Reshaping a nanobody against an AraC/XylS-type helix-turn-helix protein

The target was an AraC/XylS-type helix-turn-helix protein from Nostocales cyanobacteria, and the sequence used may be just one of its domains. The binding site was largely helical, with a hydrophobic patch bordered by polar and charged side chains.

Target sequence: MLEEMSQENSYSNLVIQAISQHLKGEVPAIKTIAHNLATSVRNLQRELQTEGTSYQQLLDATRKELALRHLKKTDTPIHDVAFLLGFSEPSAFHRAFKRWTGKTPGAYRYVDC

Starting nanobody: QVQLVESGGGSVQAGGSLRLSCAASGSTFGISALGWFRQAPGKEREGVAALRPSFGLTYYANSVKGRFTVSLDNAKNTVYLQMNSLKPEDTALYYCAAVDNLPVRVLRPSDYAYWGQGTQVTVSA

Here is the predicted structure of the unmutated complex.
């Protein structure tokens, strides 16, 4: 079982989990996540590169996924969703969300449900 | 409420290949991981392969790495498992599963919420 679970414990999967737990109004620095995983920043970067990704790619995709969940599963105002995900202003969130999904946060929440 | 329907199972000789399909329908928006699991008689269900669509990442159990490939066709909402160099030990009922929870152990069956009915794969010596 543990040997068959080795891929489950890949750094990419652990980083996604850690980002989702630490993203509470501020974008977690890679050093914060590396500390959480008991490894160095350099080693974390190396392992993620071996897995075909990077911290920034995982952070961006995790912020996207969390945005989708907040908009689908809560009534949290769109402006507050932006701040919870570490955007300094709502317009930055709107631009990022449209880049990620092709839709505005409002169109996603109120039209597609 | 995502619905999953597997197909493509069957019987093959050792060394052969099969391609399993899992058609996803219903409310697929927000699914964070899609995976293939298998259960042989008398054994616990185990993770085989999984992917995270939004991250472009794939994961494999050590026992199938290099032989199996998981992929997703977004236009058809269909997940595939290409199984090459099949061994008798790969004989099992194969399940497709999905989850909409971001913190997930992608090869752990207990973390998945939505399951298909399963498709039988039998590999003869």
């Amino acid at each position: 079982m543990l040997e068959e679970m080795s891929q489950e414990n890949s750094y990419s999967n652990l980083v996604i989990q850690a980002i989702s737990q630490h993203l509470k109004g501020e974008v977690p620095a890679i050093k914060t996540i590396a500390h959480n995983l008991a490894t160095s920043v350099r080693n974390l970067q190396r392992e993620l590169q071996t897995e075909g990704t990077s911290y920034q790619q995982l952070l961006d995709a995790t912020r996207k996924e969390l945005a989708l969940r907040h908009l689908k599963k809560t009534d949290t105002p769109i402006h507050d969703v932006a701040f919870l995900l570490g955007f300094s202003e709502p317009s930055a969130f709107h631009r990022a969300f449209k880049r990620w999904t092709g839709k505005t946060p409002g169109a996603y929440r109120y039209v597609d449900c | 409420q995502v619905q999953l329907v597997e197909s493509g199972g069957g019987s093959v000789q050792a060394g052969g290949s099969l391609r399993l399909s899992c058609a996803a329908s219903g409310s697929t928006f927000g699914i964070s991981a899609l995976g293939w699991f298998r259960q042989a008689p008398g054994k616990e269900r185990e993770g085989v392969a999984a992917l995270r669509p939004s991250f472009g990442l794939t994961y494999y159990a050590n026992s199938v790495k290099g032989r199996f490939t998981v992929s997703l066709d977004n236009a058809k909402n269909t997940v595939y498992l290409q199984m090459n160099s099949l061994k008798p030990e790969d004989t099992a009922l194969y399940y497709c599963a999905a989850v909409d929870n971001l913190p997930v152990r992608v090869l752990r069956p207990s973390d998945y919420a939505y399951w298909g009915q399963g498709t039988q794969v039998t590999v003869s010596a």

All the structures and binding effects here were computed, and none was measured. Residues are numbered sequentially along each chain, without an antibody numbering scheme. Each step made two substitutions in the parent, the best design up to that point.

1. S54T/Y59L changed CDR2, where Ser54 hydrogen-bonded to target Glu65, and Tyr59 lay against target Ser10 and Asn13 while hydrogen-bonding to Ser12. Bearing these substitutions, the binder was predicted to bind much less strongly, and the parent stayed. No reliable binding mode emerged. Leucine cannot replace tyrosine's hydrogen bond, and threonine's extra methyl may have crowded its site.

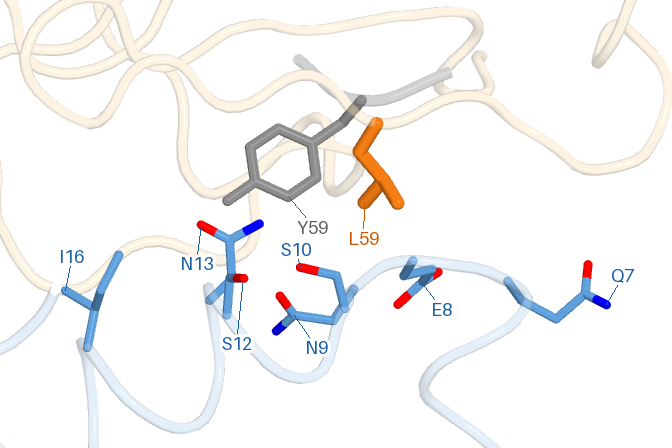
Y59L near target Ser10, Ser12 and Asn13, with the old side chain gray, the new one orange and target residues blue. Each close-up shows one of several predicted models, with close polar atoms joined by dashes; the description keeps to bonds found in a majority of the models.

2. S32K/D100E replaced Ser32, which grazed target Glu65 and Arg69, and Asp100, which had a salt bridge to target Lys73 and a backbone hydrogen bond to Arg69. The modelled complex seemed more loosely bound, so both were dropped. Lys32 paired with target Glu65, but Glu100 hardly reached Lys73 and binder Phe55 lost contact with Glu65. The new salt bridge apparently did not repay those losses.

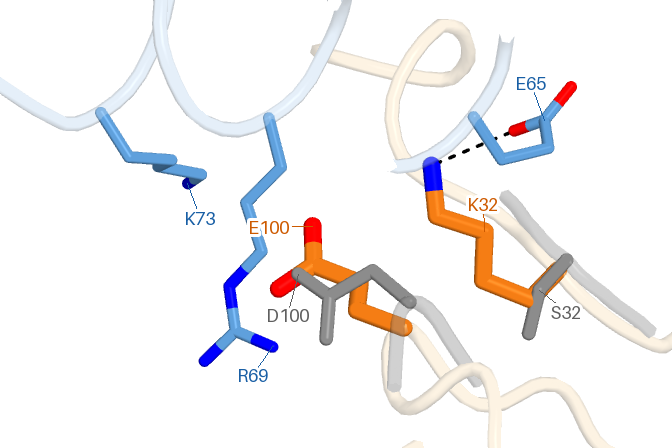
D100E and S32K with target Glu65, Arg69 and Lys73.

3. S54Y/A113D altered Ser54, a hydrogen-bond partner of target Glu65, and Ala113, which had no lasting target contact. The variant was predicted to bind far less strongly and was discarded. Tyr54 rested against target Glu65 and Leu68 without the hydrogen bond, while Asp113 stayed off the interface. Together with step 1, this suggested that position 54 suited a small, unbranched hydroxyl side chain.

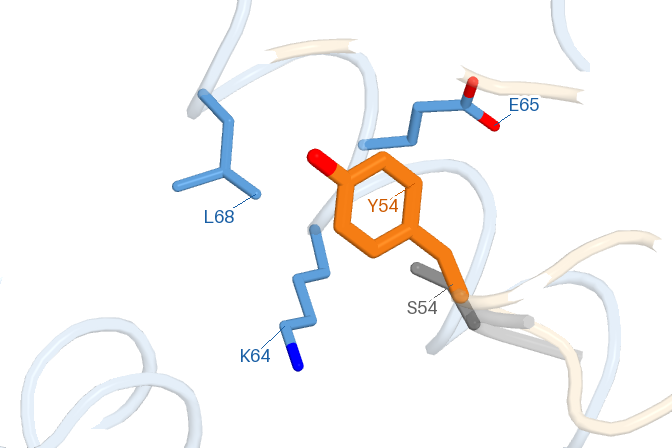
S54Y with target Lys64, Glu65 and Leu68.

4. F29R/L102Y replaced Phe29, which leaned on target Tyr108, and Leu102, which sat against target Ile16, Glu65 and Leu66. Against the parent, predicted binding was about equivalent, and the parent stayed. Arg29 still touched target Tyr108, and Tyr102 hydrogen-bonded to target Gln17, Glu65 and Arg69. However, the binder shifted, separating its Leu57 from target Thr53 and breaking its Tyr59 bond to Ser12. Gains and losses may have cancelled.

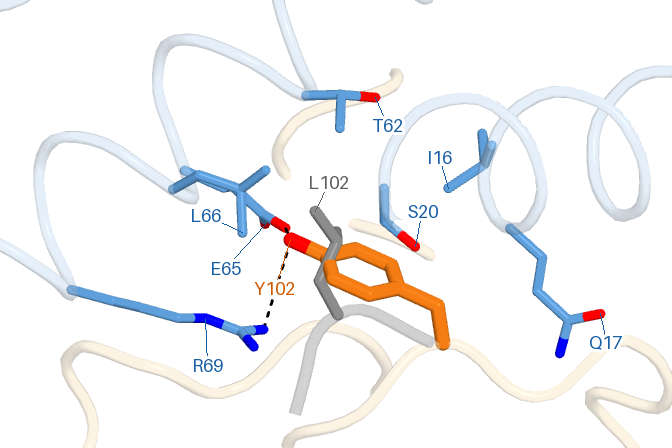
L102Y with target Ile16, Gln17, Ser20, Glu65 and Arg69.

5. L34M/N101D changed Leu34, which was off the interface, and Asn101, which brushed target Arg69. The computed effect on binding was roughly neutral, and neither was kept. Met34 made no lasting contact. Asp101 formed a salt bridge with target Arg69, but binder Asp100 lost its backbone bond to that arginine, so one interaction may simply have replaced another.

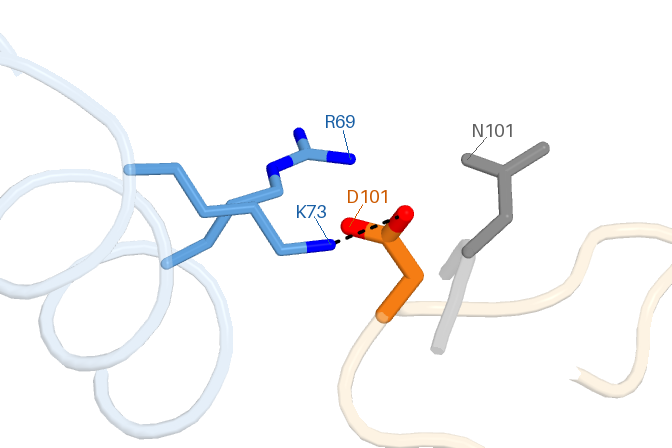
N101D with target Arg69 and Lys73.

6. T58S/V106I altered Thr58, which had no regular target contact, and Val106, which rested on target Asn13. When both were applied, predicted binding went up, and this design became the parent. Ile106 still rested on Asn13, Ser58 grazed target Gln7, and binder Leu102 left target Leu66. Isoleucine may have filled the space better, but the contacts did not explain the gain.

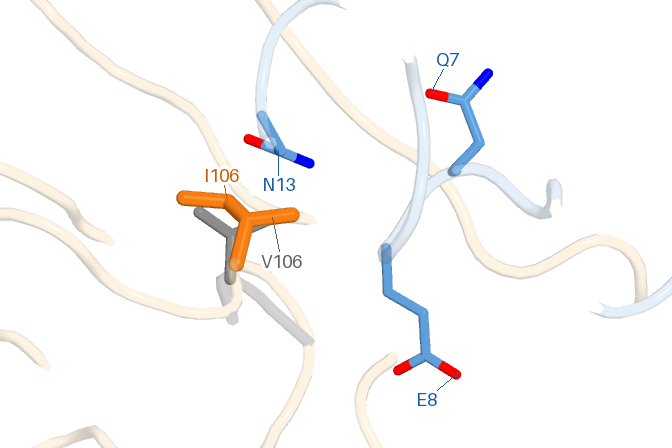
V106I with target Gln7, Glu8 and Asn13.

7. R52L/V99P replaced Arg52, which hydrogen-bonded to target Asn13 and lay against Ile16, and Val99, which was off the interface. Carrying this pair, the binder was expected to bind less strongly, so the parent stayed. Leu52 only skimmed Ile16, and Pro99 made no lasting contact. In CDR3, Asp100 lost its backbone bond to target Arg69 and Leu102 left target Glu65, perhaps because proline constrained the loop.

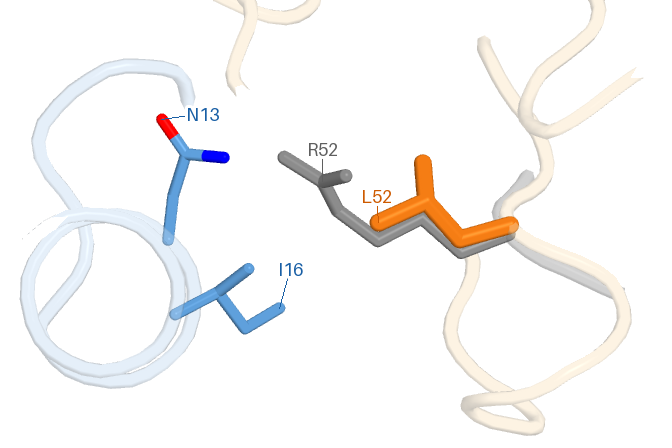
R52L with target Asn13 and Ile16.

8. S32A/Y59R changed Ser32, which lightly touched target Glu65, and Tyr59, which now lay against target Gln7 and Asn13 and still hydrogen-bonded to Ser12. The complex was predicted to be much more loosely bound, and the pair was dropped. The binder could not be placed with confidence. Ser32 had little contact to lose, so suspicion fell on swapping tyrosine's rigid ring for a flexible, charged chain.

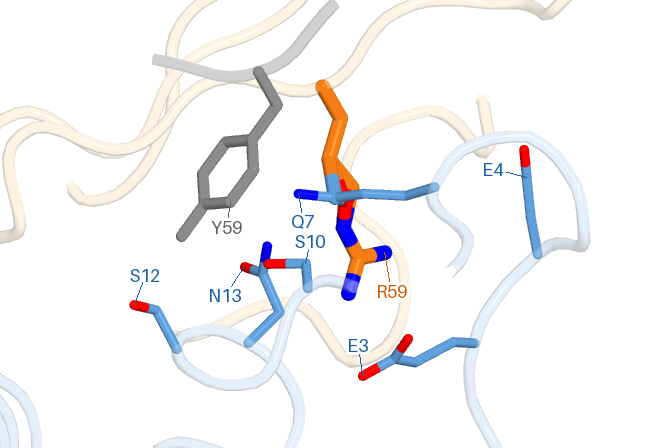
Y59R with target Gln7, Ser10, Ser12 and Asn13.

9. R52K/Y59T altered Arg52, in contact with target Asn13 and Ile16, and Tyr59, the partner of target Ser12. The variant was computed to bind far less strongly and was set aside. Both new side chains hydrogen-bonded to Asn13, but the Ser12 bond disappeared, as did the packing of binder Leu57 on target Thr53 and of binder Ile106 on Asn13. Threonine kept a hydroxyl but probably lacked tyrosine's reach.

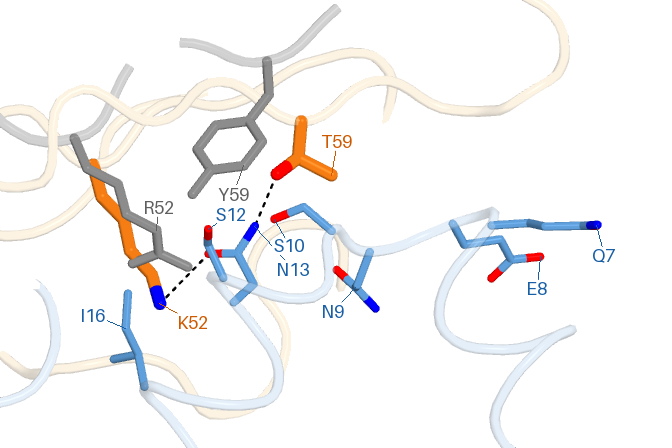
Y59T and R52K with target Ser12, Asn13 and Ile16.

10. G30H/L107Y replaced Gly30 in CDR1, which had no lasting target contact, and Leu107, which lay against target Glu8. Compared with the parent, predicted binding was stronger, and both were carried forward. His30 hydrogen-bonded to target Glu65 and packed against it and Leu68, whereas Tyr107 only brushed target Ser6 and Glu8. Histidine was the likelier contributor, since its ring offers both a hydrogen-bond donor and a flat packing surface.

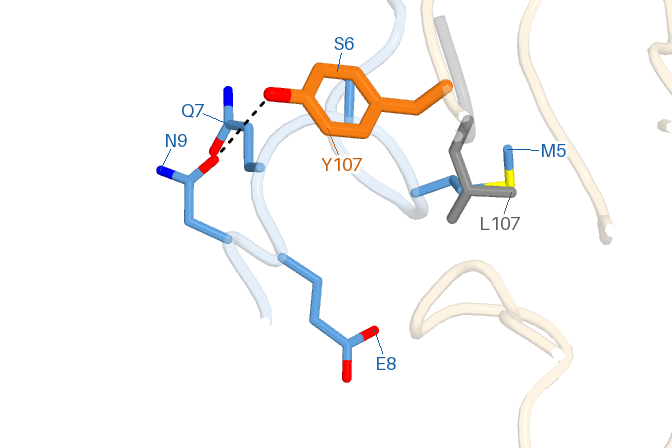
L107Y with target Ser6, Gln7 and Glu8.

11. R52L/N101E changed Arg52, still touching target Asn13 and Ile16, and Asn101, which now hydrogen-bonded to target Arg69. The predicted effect was favorable for binding, making this the new parent. Glu101 formed salt bridges with both target Arg69 and Lys73, a span that the shorter aspartate had not managed in step 5. Binder Pro103 gained a backbone bond to target Gln17. Leu52 again only skimmed Ile16, so glutamate probably drove the gain, and the setback in step 7 may have owed more to proline.

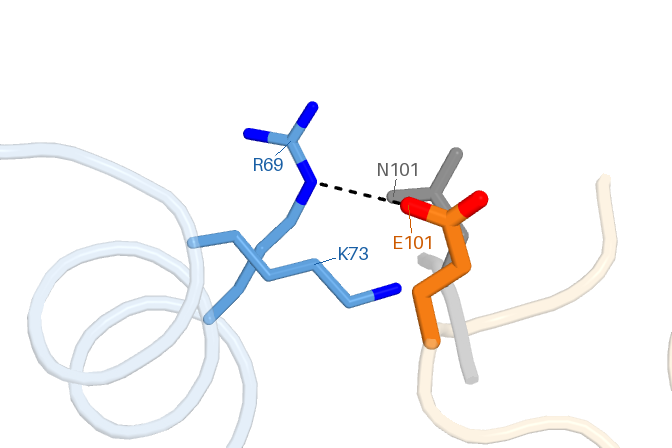
N101E with target Arg69 and Lys73.

12. H30S/R105P replaced His30, which engaged target Glu65 and Leu68, and Arg105, which formed a salt bridge with target Glu8. With both applied, predicted binding fell sharply, and the parent stayed. Neither new residue held a target contact. The binder moved, and its Ser32 and Ser54 lost the hydrogen bonds they had by then made to target Glu65 and Lys64, respectively. Removing two separate anchors together probably unsettled the interface.

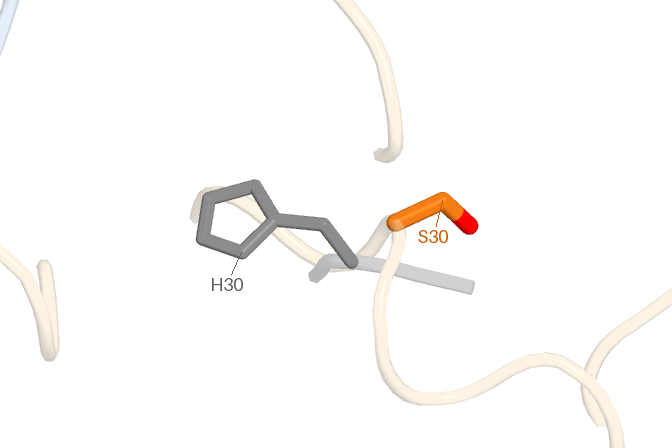
H30S in an overlay of the two designs, with no target residue near enough to be drawn.

13. S32V/Y59W altered Ser32 and Tyr59, which hydrogen-bonded to target Glu65 and Ser12, respectively. Bearing these substitutions, the binder was predicted to bind much less strongly, so neither was kept. Val32 touched Glu65 and Trp59 touched target Asn9, but both hydrogen bonds were gone. The binder shifted, and its Glu101 lost target Lys73. An aromatic ring alone did not appear to stand in for tyrosine.

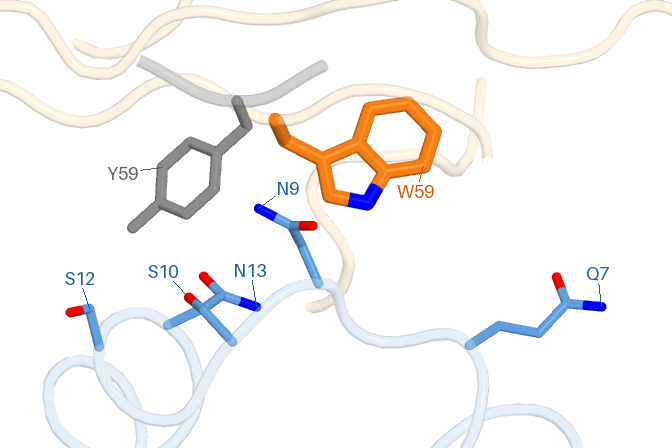
Y59W with target Asn9, Ser12 and Asn13.

14. F55G/V104I replaced Phe55, nestled among target Ile16, Leu58, Ala61, Thr62 and Glu65, and Val104, which grazed target Gln17. The modelled complex seemed far more loosely bound, and the variant was discarded. No dependable binding mode was found. Glycine would leave the hydrophobic patch uncovered, a likelier cause than the modest enlargement at position 104.

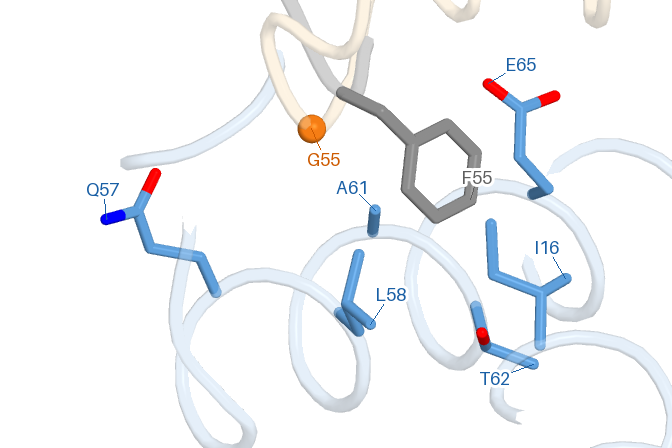
F55G with target Ile16, Leu58, Ala61, Thr62 and Glu65.

15. L57K/L102R changed Leu57, which rested on target Thr53, and Leu102, which rested on target Glu65. The variant was expected to bind far less strongly, and the parent stayed. Its placement was too uncertain to assign contacts. Both substitutions put positive charge where leucine had packed, and Arg102 may also have been repelled by nearby target Arg69.

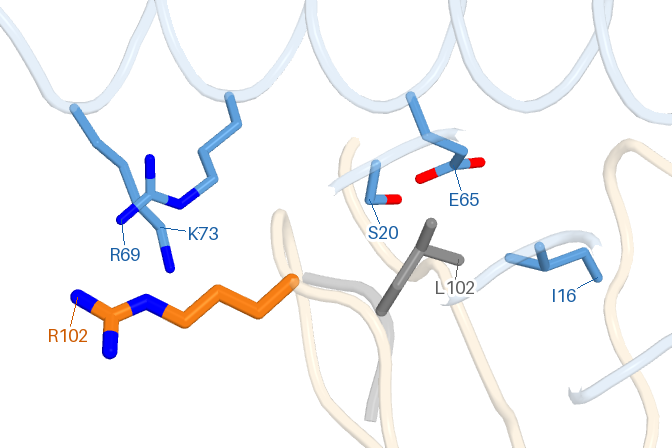
L102R overlaid on the parent's pose, with target Ile16, Glu65, Arg69 and Lys73.

16. L57F/Y107R altered Leu57, against target Thr53, and Tyr107, which by now only brushed target Gln7. Relative to the parent, predicted binding was much weaker, and both were dropped. Arg107 held no contact. Phe57 spread across target Ser12, Ile16, Thr53 and Leu58, but binder Phe55 lost Leu58 and binder Ser54 lost target Lys64. The larger ring may have gained its contacts by displacing its neighbors.

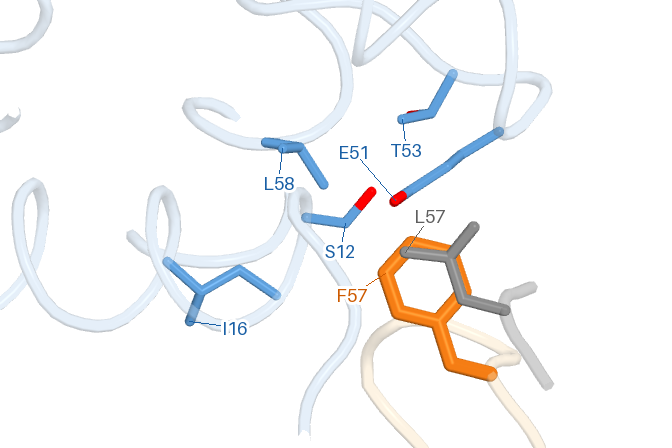
L57F with target Ser12, Ile16, Thr53 and Leu58.

17. H30S/R105Y replaced His30, the partner of target Glu65 and Leu68, and Arg105, the partner of target Glu8. The computed effect was strongly unfavorable for binding, so the parent stayed. Ser30 made no lasting contact, and Tyr105 lay against target Gln7 with no charge to offer Glu8. The binder shifted, parting its Ser54 from target Lys64 and its Glu101 from target Lys73. As in step 12, the blame could not be divided between the two positions.

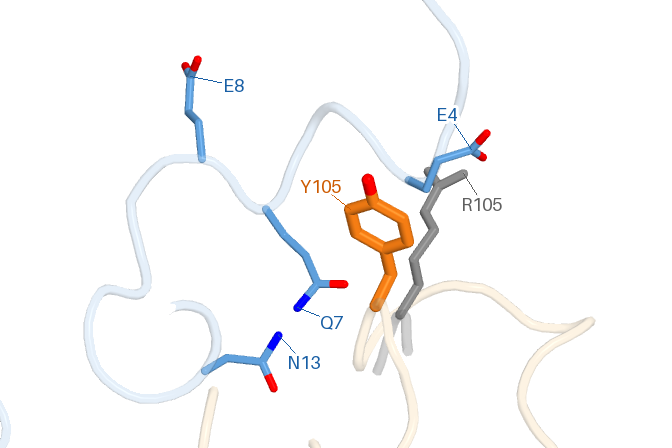
R105Y with target Gln7, Glu8 and Asn13.

The best design came from step 11 and carried G30H/R52L/T58S/N101E/V106I/L107Y. It had a confidently modelled interface and was predicted to bind far more strongly than the starting nanobody.

Final nanobody: QVQLVESGGGSVQAGGSLRLSCAASGSTFHISALGWFRQAPGKEREGVAALLPSFGLSYYANSVKGRFTVSLDNAKNTVYLQMNSLKPEDTALYYCAAVDELPVRIYRPSDYAYWGQGTQVTVSA

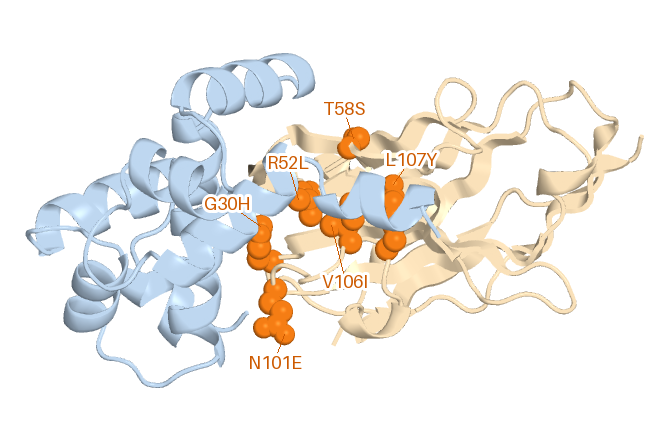
The final complex, with the target pale blue, the binder pale orange and the side chains that differ from the start as orange spheres.

Because the substitutions came in pairs, the role of each position remained an inference. The predictions favored a CDR2 with Phe55 covering the target patch around Ile16, Leu58 and Ala61, a medium-sized Leu57 against target Thr53, and Tyr59 reaching target Ser12 with its hydroxyl. Around target Glu65, they favored hydrogen-bond donors: binder His30, Ser32 and Ser54, the last also engaging target Lys64.

In CDR3, they favored complementary charges of the appropriate length, with Asp100 facing target Lys73, Glu101 spanning target Arg69 and Lys73, and Arg105 paired with target Glu8. Binder position 102 appeared to accept leucine or tyrosine, and Arg52 appeared dispensable.

The predictions argued against removing the binder's Phe55 ring, replacing its Tyr59, enlarging its Ser54 or Leu57, putting positive charge at its positions 57 and 102, or giving up His30 and Arg105 together. New contacts tended not to improve predicted binding when they came at the expense of established ones.